Student: A histidine sits on a target loop, between an aspartate and a leucine. What does a binder need at such a site?

The target, a translation elongation factor-like protein from unclassified Elusimicrobiota: MTTKKDKNDANKKAGKPAGDLPRTPIADITPEQQIVGATFLGKVSHYFSHLHVFGVPLEAPLAVGDTIRVKGHTTDLTQKVEHMQVDHLSVQSAAPGETAAVQVADKVRPGDAVYKV

The starting 69-residue minibinder: NEEEEFEKQSPVAKDLIQLFFYTVRTKLKRGKATRKEILYRFNRAVEKNKDRLSESDIRFLKRRAKRLV

Predicted starting complex, target first:
């Protein structure tokens, strides 16, 4: 009589590398959201479906022409940044600490991770 | 009744004012922009979207944005 399914790994996500990091990044990226080797830009804070943009408080620089990947439980899209705004003004680049509204081709959800690839 | 007024507006108007609300408050608190500059930028965004907005939407957007700054 087996009384439990042993697959629940909520506590057992012990995949943290022993090398060093208490890597709880400021953005709280889950393992399935991570993209190794890409620059993390931030998490989607809001999606404005009728404006076709998402907001992201940036943790790294972003420019028109960069390629981004947005990844979450229901989201995995890759696209070029064709247009973005800061404070309702179109801009060609945005710095860490700014919140960008980035034009996006498909739906994304709050909490999705955004990478420059 | 502000919630009721908001709910009557078109989806585009709702998105515009929510994006404004989401992005503007921190910059005013940090002194990075004036109320006048913030409102000017928003009024230009309203004009850019005017073909998707009713006159009711436009009046709402201008009034609500002034109250948020």

Tutor: That histidine is H88, and the binder's second and third helices both meet it. The second also reaches the target's F48 to L51. Every structure and outcome here is a prediction, with no measured affinity behind it.

Student: Take D15H, Y22F and T23I. The binder's D15 lies against target F48, H50 and L51, hydrogen-bonding to the backbone from S49 to L51. Y22 has no steady contact, and T23 grazes target D87 and T99.

Tutor: The mutant scores far below the start, with no reliable pose. Losing the aspartate's hydrogen bonds may be responsible, but three residues change together.

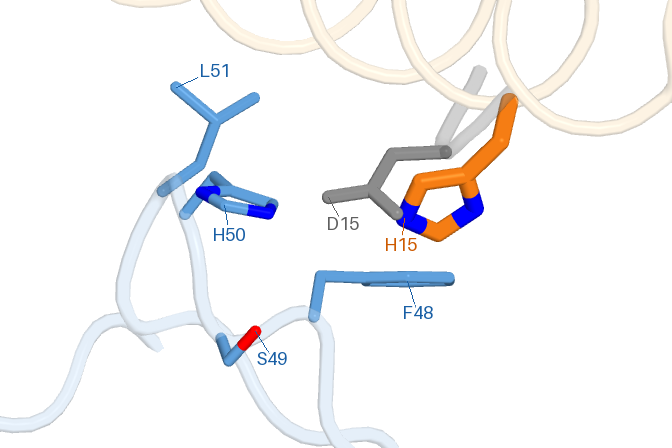
D15H by target F48, S49, H50 and L51, with the old side chain gray, the new orange and the target blue. Only one of the repeated predictions is pictured each time, with dashes for its possible hydrogen bonds; only those that persist from model to model count as bonds in the text.

Student: What about L19F, L28K and A45T? L19 touches target F48 and H88, A45 touches H88, and L28 has no steady partner.

Tutor: Predicted affinity rises sharply, making this the parent sequence. F19 adds target L51 and A101, K28 stays free, and T45 only brushes H88. The binder's K27 and R41 lose salt bridges to target D87, though R41 now bonds to its backbone. The ring plausibly fills a hydrophobic patch, but its share isn't isolated.

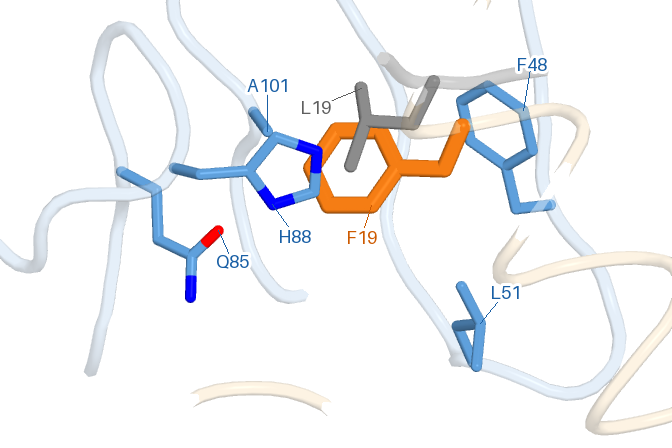
L19F among target F48, L51, H88 and A101.

Student: And N49Y, where the asparagine makes no lasting contact?

Tutor: It scores level with the parent sequence, although Y49 rests on target L51 and bonds to its backbone.

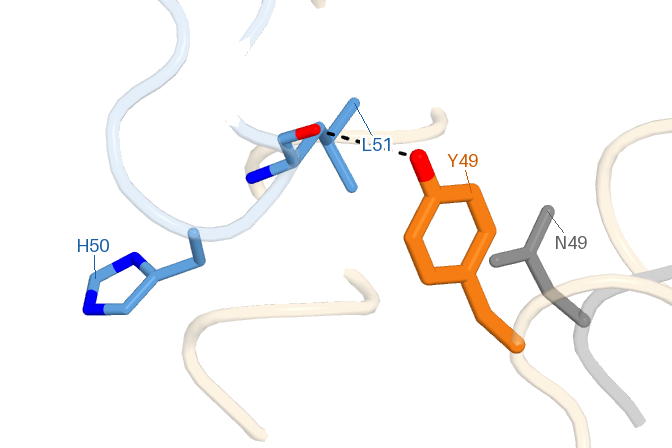
N49Y near target H50 and L51.

Student: Suppose F19L, K48S and F60Y come together. Of these, only F19 touches the target, at F48, L51, H88 and A101.

Tutor: The calculation disfavors that. L19 loses L51 and A101 while the other two remain out of contact, suggesting that leucine underfills the patch.

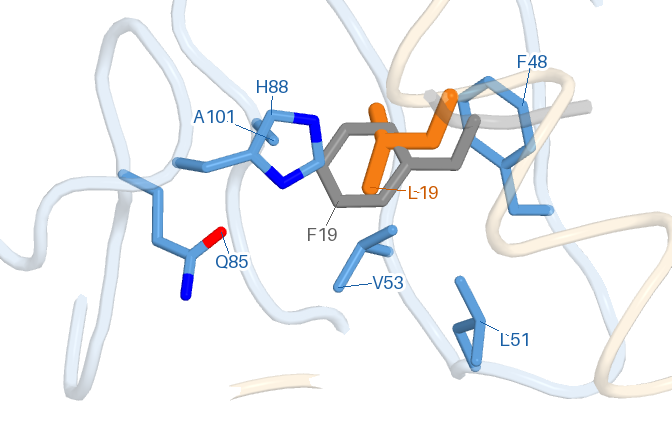
F19L among target F48, L51, H88 and A101.

Student: The binder's F42 leans on target H88. What does F42L do?

Tutor: Predicted affinity falls steeply. Leucine makes no steady contact; the ring may support both H88 and the binder's own helix packing.

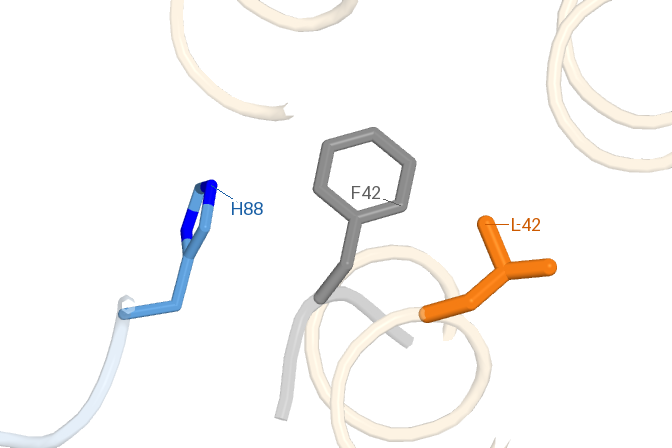
F42L beside target H88.

Student: How does V12A fare? The valine only skims target H50 and L51.

Tutor: Far below the parent sequence, and without a dependable pose. Such light contacts don't explain so large a loss.

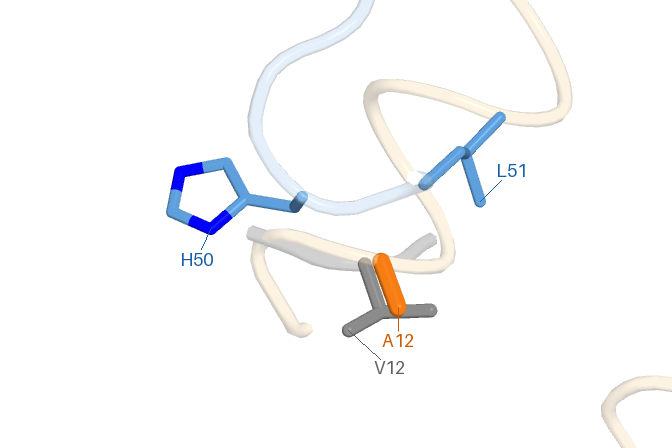
V12A near target H50 and L51.

Student: Consider F19A, F20L and R30E. F19 fills its patch, F20 brushes target H88, and R30 meets target G97 and E98.

Tutor: Predicted affinity falls. A19 keeps only F48, L20 still brushes H88, and E30 just grazes G97. The binder's K27 regains its salt bridge, which apparently cannot offset the lost packing.

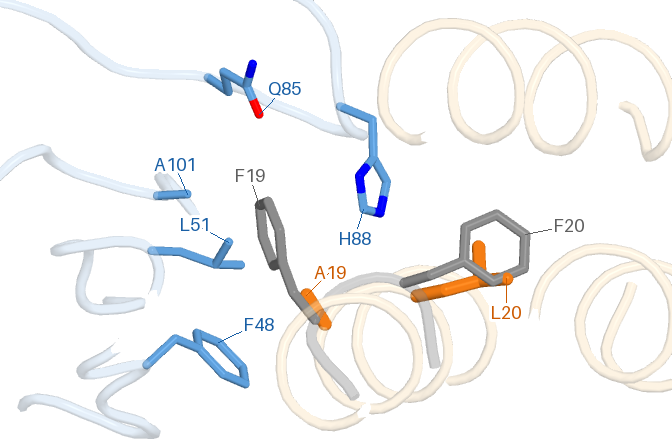
F19A and F20L by target F48, L51, H88 and A101.

Student: Then K36L, at a lysine with no steady target contact?

Tutor: It is favored by the calculation and becomes the parent sequence. L36 has no partner either, but the pose shifts and the binder's K27 pairs with target D87 again. Any benefit is presumably indirect.

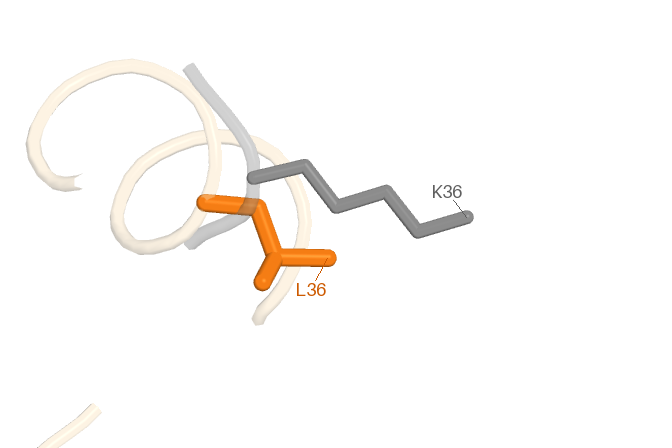
K36L, with the old binder laid onto the new pose and no target residue close enough to draw.

Student: N49 still lacks a partner. How does N49Y do in this background?

Tutor: Predicted affinity holds steady. Y49 touches target L51, while the pose moves and the binder's Y22 trades target S45 and T99 for F48, perhaps an even exchange.

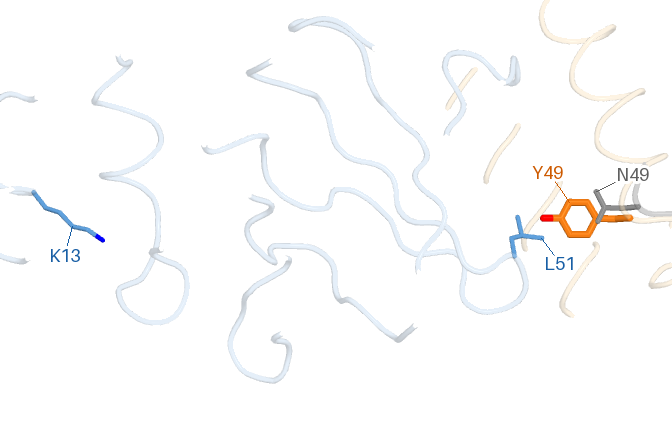
N49Y near target K13 and L51.

Student: What of F20T, K27F and T45W? F20 and T45 lightly touch target H88, and K27 has that salt bridge.

Tutor: This mutant is strongly disfavored. In a shifted pose, T20 hydrogen-bonds to H88, F27 lies on D87, and W45 bonds to target Q85 and the H88 backbone. The salt bridge goes, as does the bond from binder T23 to H88, and those losses may outweigh the gains.

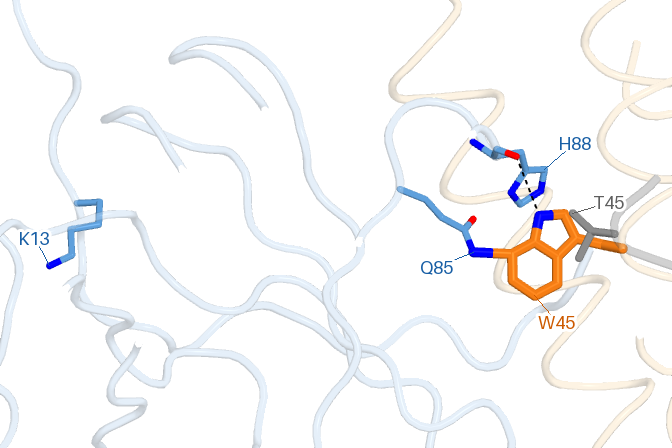
T45W by target K13, Q85 and H88.

Student: Take K14Q, R41N and N49Y. Only R41 has steady contacts, bonding to the target's D87 backbone and resting on H88 and L89.

Tutor: The calculation has no real preference. Despite a pose shift, N41 keeps those contacts, Y49 meets target L51, and Q14 stays free. Position 41 seems not to require a positive charge.

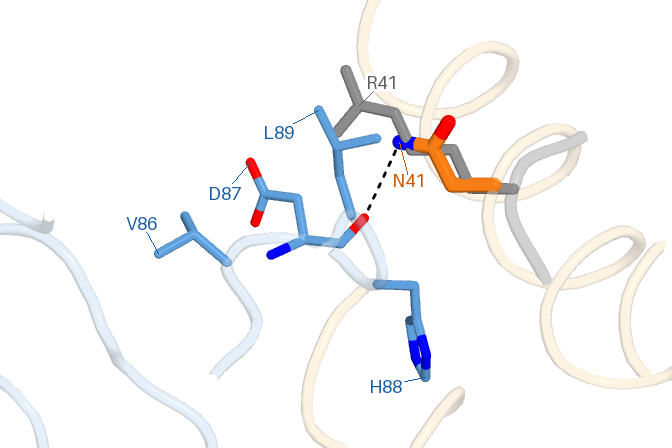
R41N by target V86, D87, H88 and L89.

Student: And E3L, F21I and F42M? F42 now barely reaches target H88, and the others have no steady partner.

Tutor: They score below the parent sequence. M42 settles against H88, while L3 and I21 remain free, but the pose shifts and K27's salt bridge breaks. No single substitution can be blamed.

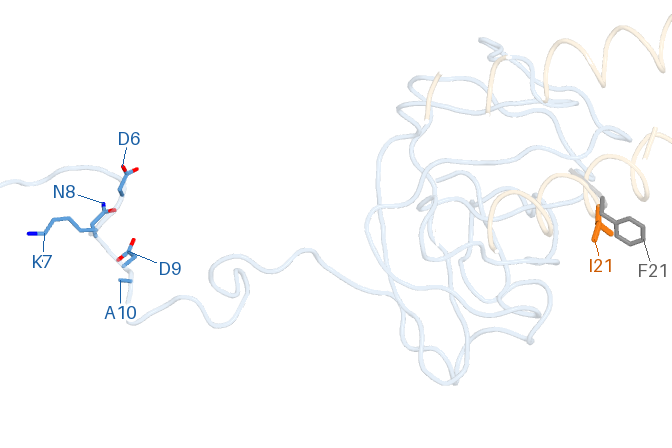
F21I near target D6, K7, N8, D9 and A10.

Student: What happens with R41D, at the arginine lying along target D87, H88 and L89?

Tutor: Predicted affinity falls drastically, and no convincing pose emerges. Since similarly sized asparagine is tolerated, repulsion from D87 is the likely cause.

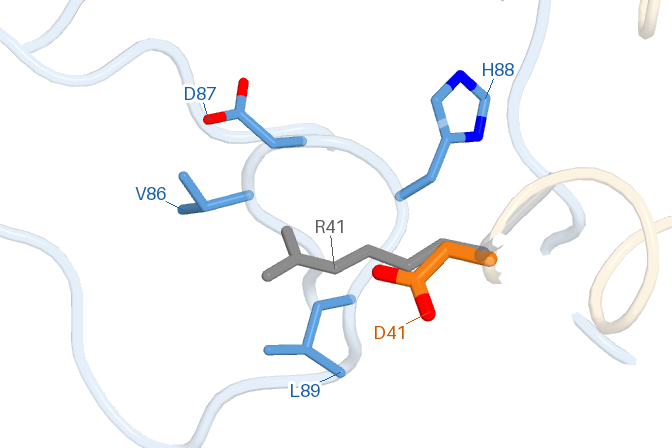
R41D, laid onto the earlier pose, by target V86, D87, H88 and L89.

Student: How about F19V alone, replacing the ring that spans target F48, L51, H88 and A101?

Tutor: It is disfavored. The pose shifts, and valine reaches only F48 and H88. This single substitution supports the idea that position 19 needs a large side chain.

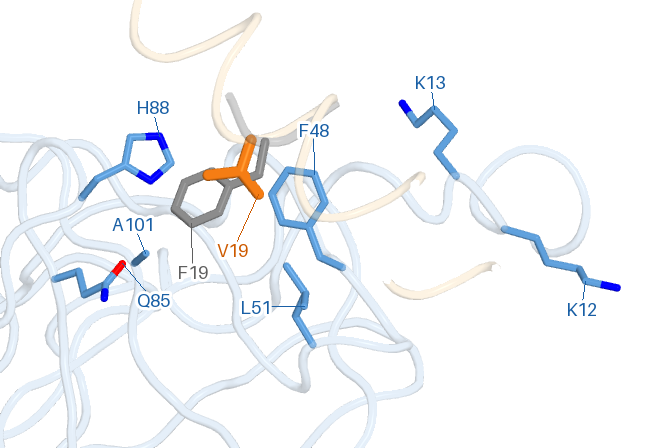
F19V among target F48, L51, H88 and A101.

Student: And D15F? The aspartate nestles against target F48, H50 and L51, bonding to H50 and the S49 and H50 backbone.

Tutor: The mutant scores far below the parent sequence, with no trustworthy pose. A carboxylate can accept hydrogen bonds from a loop's backbone; phenylalanine cannot, and probably crowds it too.

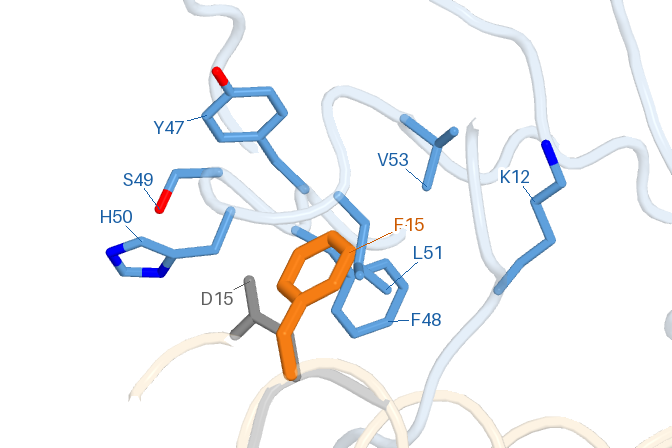
D15F, laid onto the earlier pose, by target F48, S49, H50 and L51.

Student: Consider R41N, N43F and N49Y, where again only R41 has partners, target D87, H88 and L89.

Tutor: Predicted affinity is essentially unchanged. The pose moves, F43 stays free and Y49 touches target L51. N41 keeps H88 and L89 but loses the backbone bond, so that bond may be dispensable.

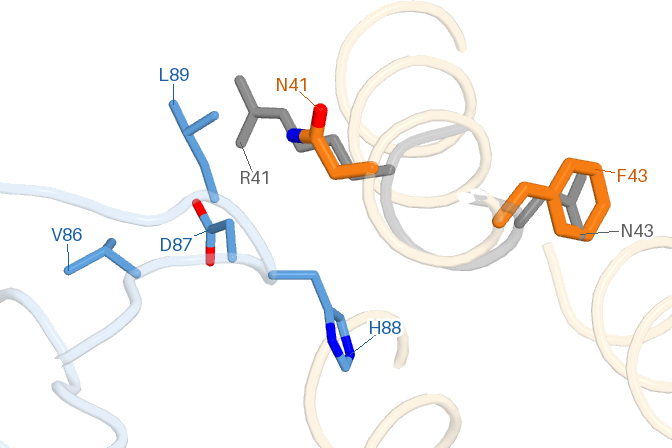
R41N and N43F, with target V86, D87, H88 and L89.

Student: What about D15A, F21Q and F42H? D15 holds the loop at target S49 and H50, F21 is free, and F42 skims target H88.

Tutor: The calculation heavily disfavors them. In a shifted pose, A15 touches only target L51, Q21 stays free, and H42 still skims H88. Losing D15's hydrogen bonds fits the other mutants there, though the companion substitutions could contribute.

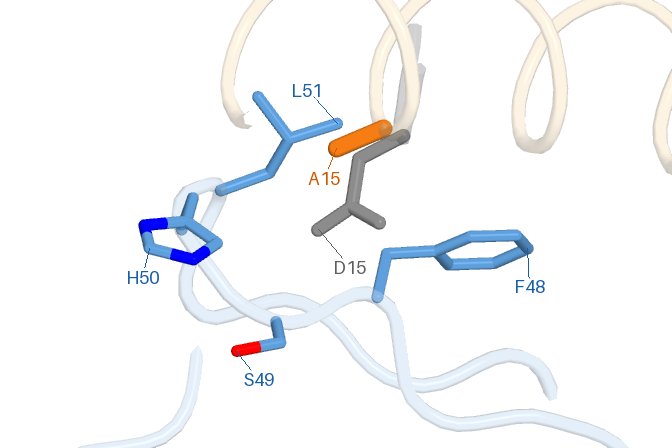
D15A by target F48, S49, H50 and L51.

Student: Which design comes out best overall?

Tutor: The one carrying L19F, L28K, A45T and K36L, which scores far above the start and has a confidently predicted interface.

Its sequence: NEEEEFEKQSPVAKDLIQFFFYTVRTKKKRGKATRLEILYRFNRTVEKNKDRLSESDIRFLKRRAKRLV

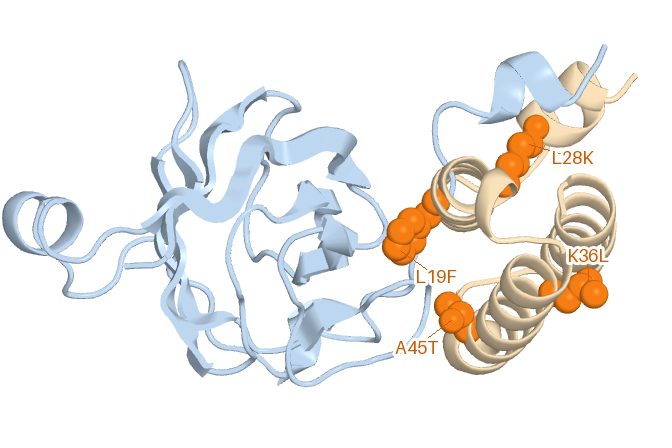
The final complex, with the target pale blue, the binder pale orange and side chains that differ from the start as orange spheres.

Student: So what does this target want from a binder?

Tutor: The predictions favor an aspartate at binder position 15, hydrogen-bonding to the target loop at S49 and H50, and a phenylalanine at 19, spanning target F48, L51, H88 and A101. Around these, the best design sets Y22 against target S45, T23 against H88 and K27 against D87. Position 41, resting on target H88 and L89, accepts arginine or asparagine.

The predictions also favor keeping the binder's V12 and F42, light as their contacts are, and leucine over lysine at 36. They argue against replacing D15, shrinking F19 or putting a negative charge at 41, and show no clear gain from a tyrosine at 49.